The target was an HTH IS408-type domain-containing protein from Eubacteriales: MVNYREILRLNSLNYTQRQIAASVHSSRNTIREVLEVAAKAGIEWPLDEAATNEVLLATFYPGWNCQ

The starting binder was a nanobody (VHH), numbered here sequentially along its chain: DVQLVESGGGLVQAGGSLRVSCAASGRTYTLVGMGWFRQAPGKEREFVAAINLFTANIYYADSVKGRFTISRDSAKNTVYLQMNSLKPEDTAVYYCAAARKFPKDLVRRLSLYDYWGQGTQVTVSS

Structure prediction before any mutation:
Amino acid sequence: MVNYREILRLNSLNYTQRQIAASVHSSRNTIREVLEVAAKAGIEWPLDEAATNEVLLATFYPGWNCQ
Amino acid sequence: DVQLVESGGGLVQAGGSLRVSCAASGRTYTLVGMGWFRQAPGKEREFVAAINLFTANIYYADSVKGRFTISRDSAKNTVYLQMNSLKPEDTAVYYCAAARKFPKDLVRRLSLYDYWGQGTQVTVSS
């Protein structure tokens, strides 16, 4: 699973998307997409503890688990 | 679809307290913010309070700061509004609202909210 929380945390510390991609072992395209979706939704660091990676996945990509 | 159901309204004397609740059901994983608006007879619907479900940031109208408290139970997708030191001017129908996007500069705007409850009446007698 993509580490959405870590992506948002590192972005709040002004790491570049390339640096974030290397740190969380995801593509730069994935980082860019996650940061765009989060910004549009008003989801930014710091996050409440209840906003787990599972919750963030469901919010960023509604319908992914819809069955 | 998201459905919002308010409860807990009623009649209370000035200076009293009341707690209203809003339960969200359906595709609740799409929601980023929830809040409360109110509408007194002959007046426009106005912002009362809101909470960002991911950051826990809380917003209040100036008229209710220090008297009203918004909170949530993330496990139950339920938001509460504790209303203390109630005044007759707080008399209104209180509407729960929810939004799929919740930028902080727009949280007080009616147009930001995608889903609305049917409302619960709060009446404060003198």

The site comprised a target loop running from Gly42 past Asp48, the helical residues on either side, and Pro62. In the binder, CDR1 reached toward both target Ala41 and Pro62, CDR2 lay along the loop, and CDR3 met Ala41. Binder Asn52 hydrogen-bonded to the backbone of target Gly42, and framework Arg72 formed a salt bridge with target Asp48.

All structures and outcomes here were computed, and none was measured. Each trial made substitutions in the working design, the best binder up to that point, and was judged against it.

## Trial 1: positions 32 and 101

Val32 to Phe in CDR1 was combined with Lys101 to Gln in CDR3. Both original residues touched target Ala41, and Val32 also touched Ile43. Carrying the pair, the binder was predicted to be much weaker. It could not be placed reliably on the target. The phenyl ring may have crowded the site, though the two effects were not separated.

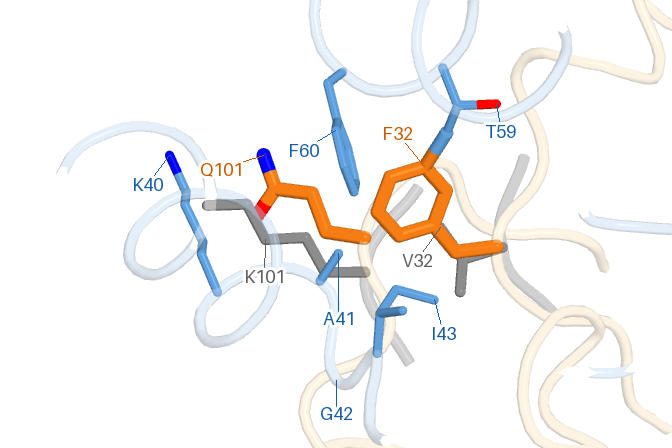
Val32 to Phe and Lys101 to Gln near target Ala41 and Ile43, with old side chains gray, new ones orange and target residues blue. Dashes in these pictures mark polar contacts in a single prediction; the description keeps to bonds found in a majority of the models.

## Trial 2: position 54

Phe54 to Pro changed a CDR2 residue that nestled against target Ile43, Ala51, Val55, Leu56 and Thr59 and shared a backbone hydrogen bond with Asp48. The variant fell far short of the working design in the prediction. No credible complex emerged. Proline restricts the backbone and lacks an amide hydrogen, so it may have distorted the loop.

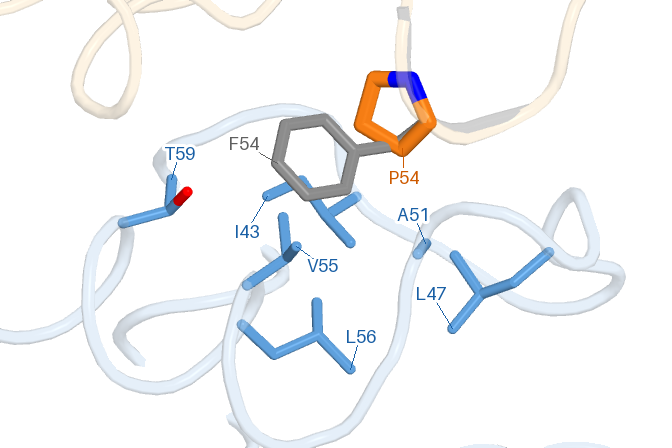
Phe54 to Pro, laid onto the earlier pose, near target Ile43, Val55 and Leu56.

## Trial 3: position 101

Lys101 to Thr shortened a side chain resting on target Ala41. The computed verdict was improved binding, and Thr101 entered the working design. Threonine kept the Ala41 contact. Shedding a flexible, positive side chain near target Lys40 may have helped, but the contacts alone did not explain the gain.

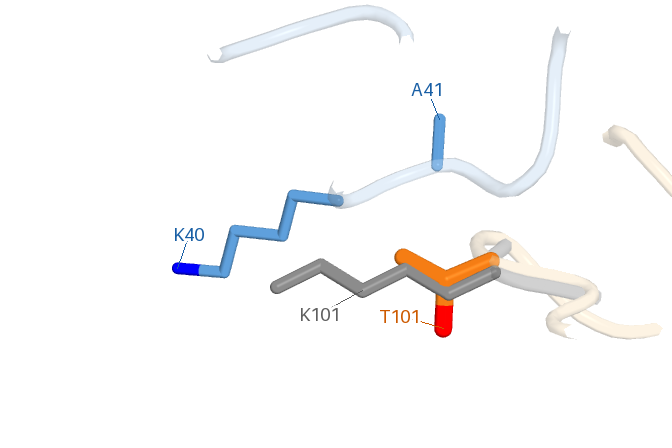
Lys101 to Thr beside target Lys40 and Ala41.

## Trial 4: position 32

Val32 to Trp enlarged the residue lying against target Ala41 and Ile43. This was predicted to leave the binder far less potent. Its placement became uncertain, probably because an indole was too bulky for the space valine filled.

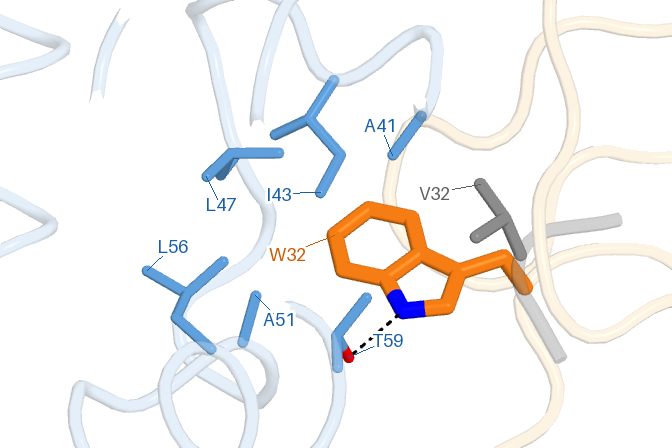
Val32 to Trp near target Ala41, Ile43 and Thr59.

## Trial 5: positions 29 and 55

Tyr29 to Phe was paired with Thr55 to Gln. Tyr29, in CDR1, touched target Ala58 and Pro62 and made a backbone hydrogen bond to Thr59. Thr55, in CDR2, only grazed target Glu44, Pro46 and Asp48. With both in place, predicted binding was much worse. No dependable structure showed whether the missing hydroxyl, the new amide or both were responsible.

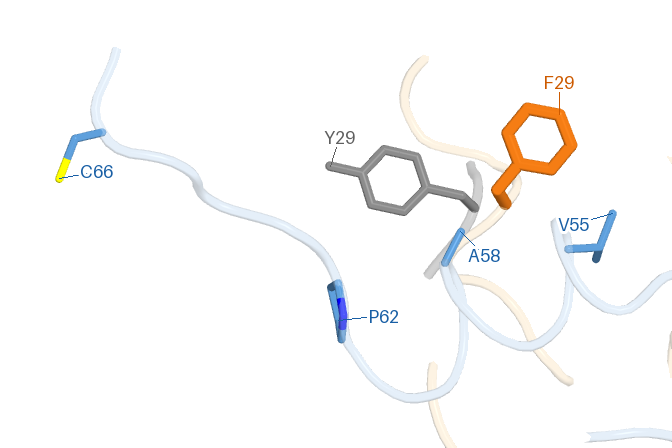
Tyr29 to Phe near target Ala58 and Pro62.

## Trial 6: positions 54 and 56

Phe54 to Val shrank the side chain in the nonpolar patch around target Ile43, while Ala56 to Arg replaced a binder residue that brushed target Asp48. The modelled complex held far less tightly than the working design's. Its geometry was unresolved. Valine may have underfilled the patch, or arginine may have crowded the loop despite the nearby negative charge.

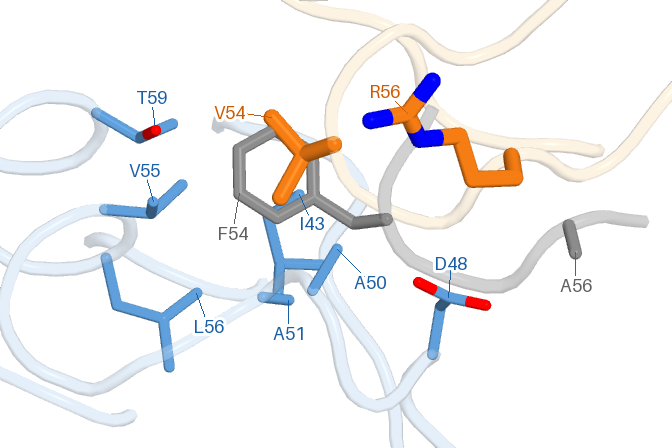
Phe54 to Val and Ala56 to Arg near target Ile43, Asp48 and Leu56.

## Trial 7: position 29

Tyr29 to Lys exchanged the ring touching target Ala58 and Pro62 for a charged chain. Carrying it, the binder was expected to be weaker. Lysine retained target Ala58 and the Thr59 hydrogen bond but lost Pro62, suggesting that the ring had supplied useful packing.

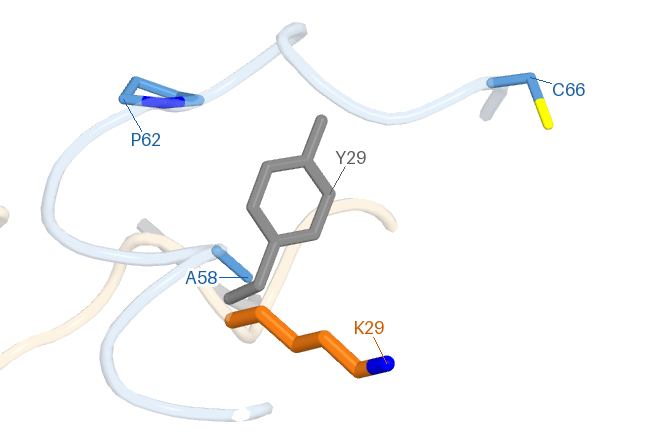
Tyr29 to Lys near target Ala58 and Pro62.

## Trial 8: positions 54 and 56

Phe54 to Ile, at the target's Ile43 patch, came with Ala56 to Gly, at the edge of target Asp48. The binder bearing both underperformed badly in the prediction. It had no convincing position on the target. Glycine may have loosened CDR2, but its effect could not be told from isoleucine's.

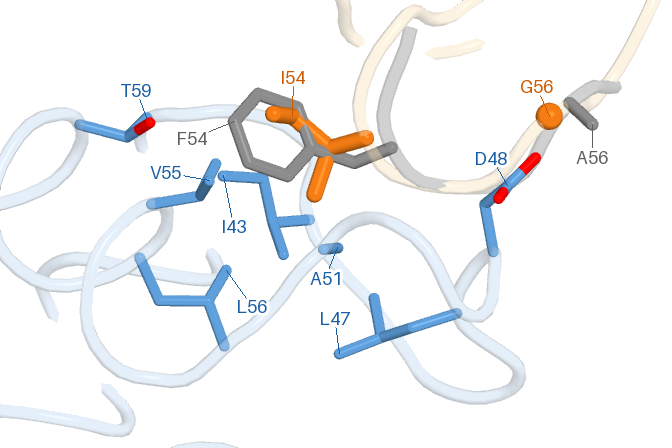
Phe54 to Ile and Ala56 to Gly near target Ile43, Asp48 and Leu56.

## Trial 9: position 55

Thr55 to Arg put a positive charge where the binder skimmed target Glu44, Pro46 and Asp48. The computed verdict was sharply reduced binding. No trustworthy complex was obtained, so the cause was unclear, but nearby acidic residues were evidently not enough to make arginine useful.

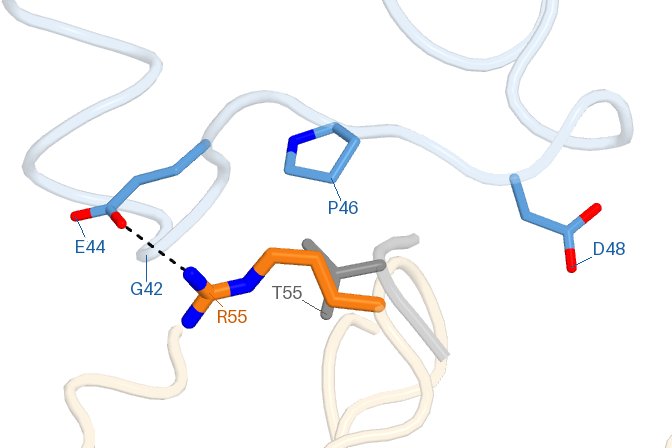
Thr55 to Arg near target Glu44, Pro46 and Asp48.

## Trial 10: position 29

Tyr29 to Leu offered an aliphatic side chain in place of the ring against target Ala58 and Pro62. It was predicted to make the binder less potent. Leucine kept target Ala58 and the Thr59 hydrogen bond and reached Val55, which apparently did not compensate for losing Pro62.

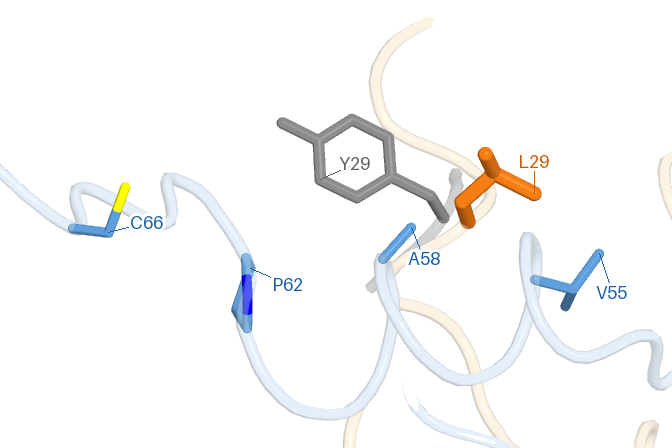
Tyr29 to Leu near target Val55, Ala58 and Pro62.

## Trial 11: position 54

Phe54 to Leu kept a nonpolar residue facing target Ile43, Val55 and Leu56. With leucine in place, predicted binding was worse. The binding arrangement was uncertain, and leucine's shape may have suited the patch less well.

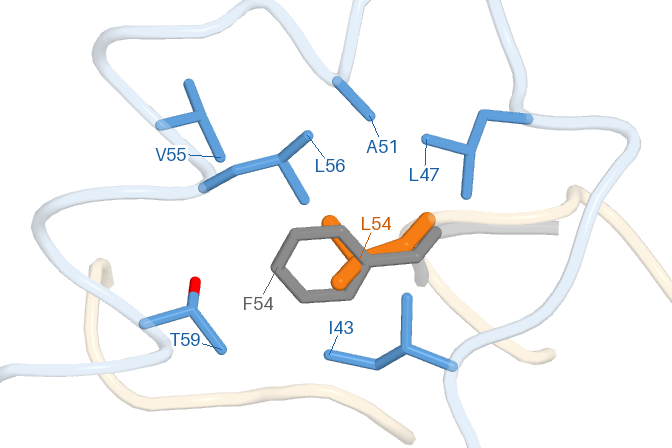
Tyrosine-free close-up of Phe54 to Leu near target Ile43, Val55 and Leu56.

## Trial 12: positions 29 and 55

Tyr29 to Met and Thr55 to Met replaced the ring on target Ala58 and Pro62 and the light touch on the target's Glu44 loop. The complex was predicted to bind more tightly, and both substitutions joined Thr101 in the working design.

Met29 kept target Ala58 and the Thr59 hydrogen bond but gave up Pro62, while Met55 settled against target Ile43 and Glu44. That flexible, nonpolar reach may have outweighed the loss, although neither methionine was tested alone.

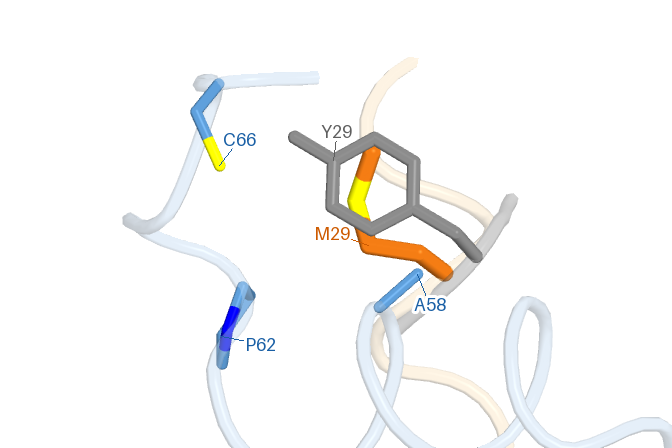
Tyr29 to Met near target Ala58 and Pro62.

## Trial 13: positions 54 and 102

Phe54 to Leu, at the Ile43 patch of the target, was combined with Phe102 to Val in CDR3, where the backbone hydrogen-bonded to target Ala41. Carrying both, the binder was predicted to be far weaker.

Both positions kept their backbone bonds. Leu54 touched target Ile43, Ala51 and Thr59 but not Val55 or Leu56. Binder Met29 gained target Glu54 and Val55, while binder Asn52 lost its bond to target Gly42. Either substitution could have caused the drop.

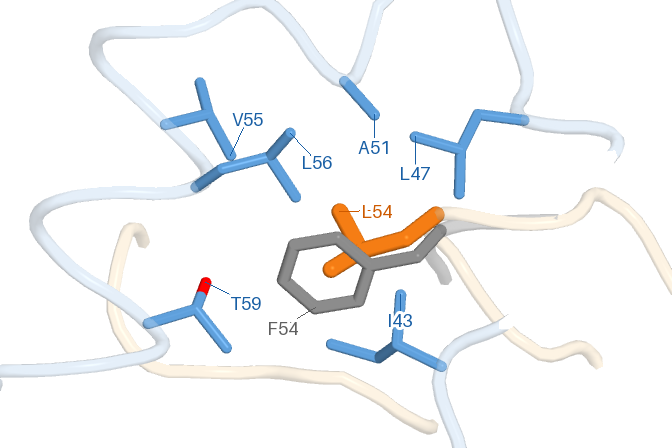
Phe54 to Leu among target Ile43, Ala51 and Thr59.

## Trial 14: position 54

Phe54 to Trp enlarged the ring lying between target Ile43 and the Val55 helix. The variant was computed to perform far below the working design. It found no reliable fit, perhaps because the indole exceeded the available room.

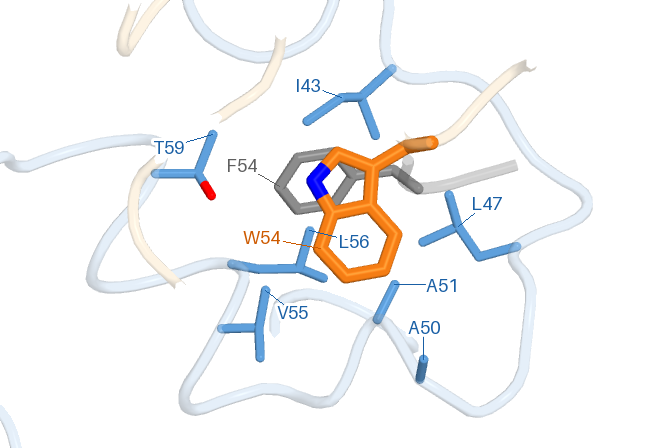
Phe54 to Trp near target Ile43, Val55 and Leu56.

## Trial 15: position 54

Phe54 to Ser put a small polar group where the ring had met target Ile43, Val55 and Leu56. The predicted verdict was greatly reduced binding. The complex was poorly defined, and serine probably offered too little nonpolar surface.

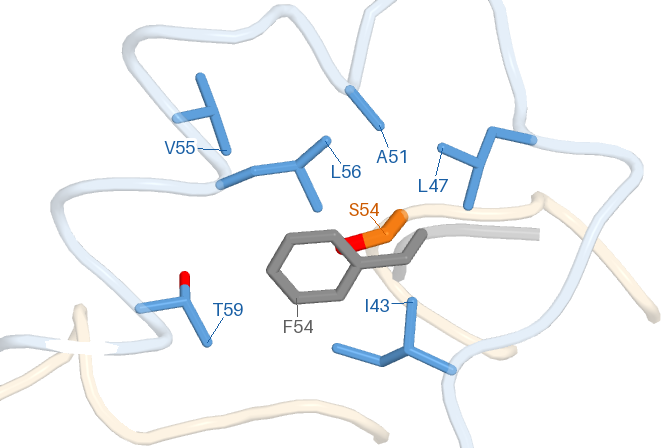
Phe54 to Ser, laid onto the earlier pose, near target Ile43, Val55 and Leu56.

## Trial 16: position 32

Val32 to Lys changed a residue that by then touched only target Ile43. It was expected to render the binder much less potent. No credible placement remained, consistent with a snug nonpolar spot that suited neither extra length nor charge.

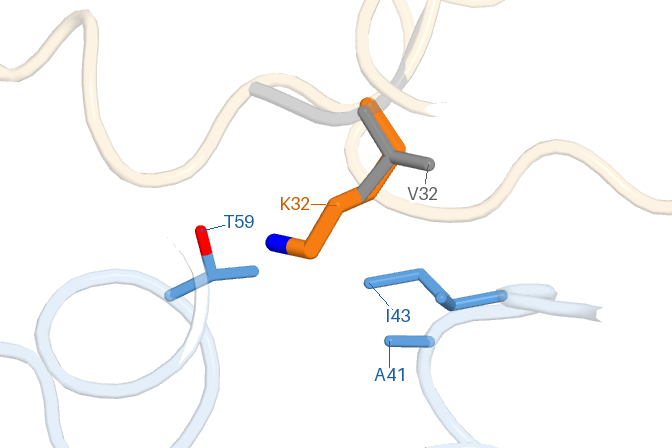
Val32 to Lys near target Ala41, Ile43 and Thr59.

## Trial 17: position 102

Phe102 to Thr altered the residue whose backbone bonded to target Ala41. With threonine in place, modelled binding was far worse, and the binder's position was uncertain. A backbone contact alone did not explain this. The ring may have supported the shape of CDR3.

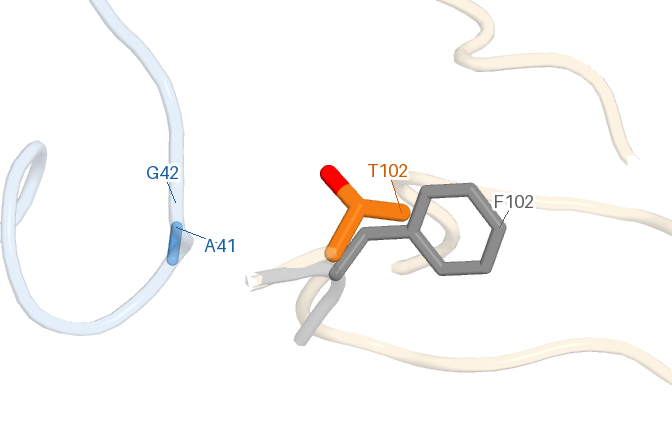
Phe102 to Thr beside target Ala41 and Gly42.

## Trial 18: position 54

Phe54 to Ile, this time alone, replaced the ring touching target Ile43, Ala51, Val55, Leu56 and Thr59. The complex was predicted to bind more tightly, and Ile54 entered the working design.

Isoleucine retained only target Ile43 and the Asp48 backbone bond. The binder also lost the hydrogen bonds from Met29 and Asn52 and the Arg72 salt bridge, so the contacts did not explain the gain. Unlike in trial 8, binder Ala56 was intact and both methionines were present, and either difference could have mattered.

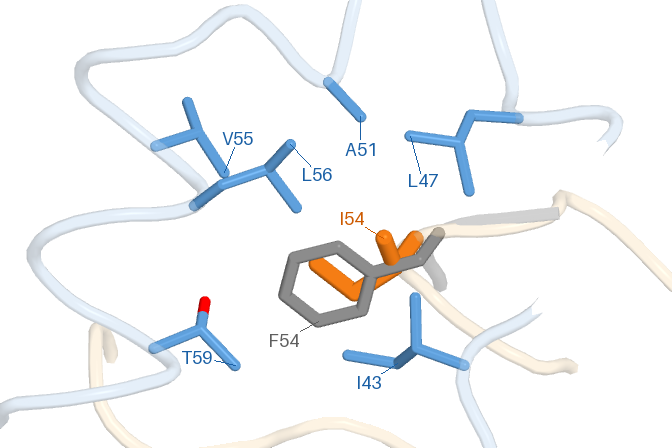
Phe54 to Ile near target Ile43, Val55 and Leu56.

## The resulting design

The best design carried Met29, Ile54, Met55 and Thr101: DVQLVESGGGLVQAGGSLRVSCAASGRTMTLVGMGWFRQAPGKEREFVAAINLIMANIYYADSVKGRFTISRDSAKNTVYLQMNSLKPEDTAVYYCAAARTFPKDLVRRLSLYDYWGQGTQVTVSS

It was predicted to bind far better than the starting nanobody, with a confidently modelled interface.

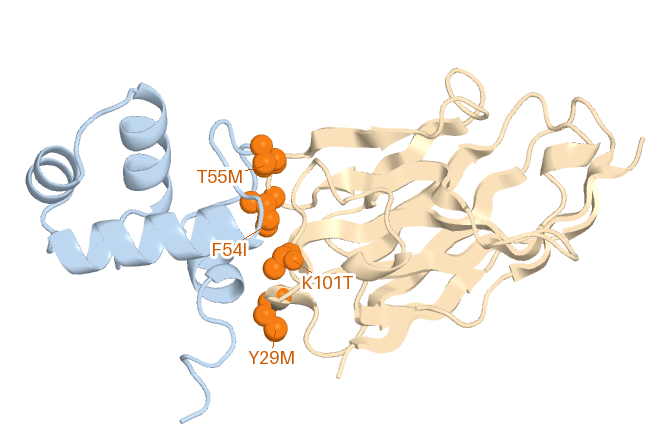
The final complex, with the target pale blue, the binder pale orange and the side chains that differ from the start as orange spheres.

The predictions favored nonpolar side chains around target Ile43, supplied by binder Val32, Ile54 and Met55, flanked by backbone hydrogen bonds from Ile54 to target Asp48 and from Phe102 to target Ala41. At the edges, binder Thr101 met target Lys40 and Ala41, Ala56 met Asp48, Met29 met Ala58, and Thr30 met Pro62.

They favored keeping position 32 compact, Phe at 102 and a short, uncharged residue at 101. Position 54 needed a hydrophobic side chain of the right shape: Phe served, and Ile did better alongside Ala56 and the two methionines, which were supported only as a pair. The predictions argued against bulk or charge at 32, Pro, Ser, Leu or Trp at 54, Arg at 55, Lys or Leu at 29, and Thr at 102.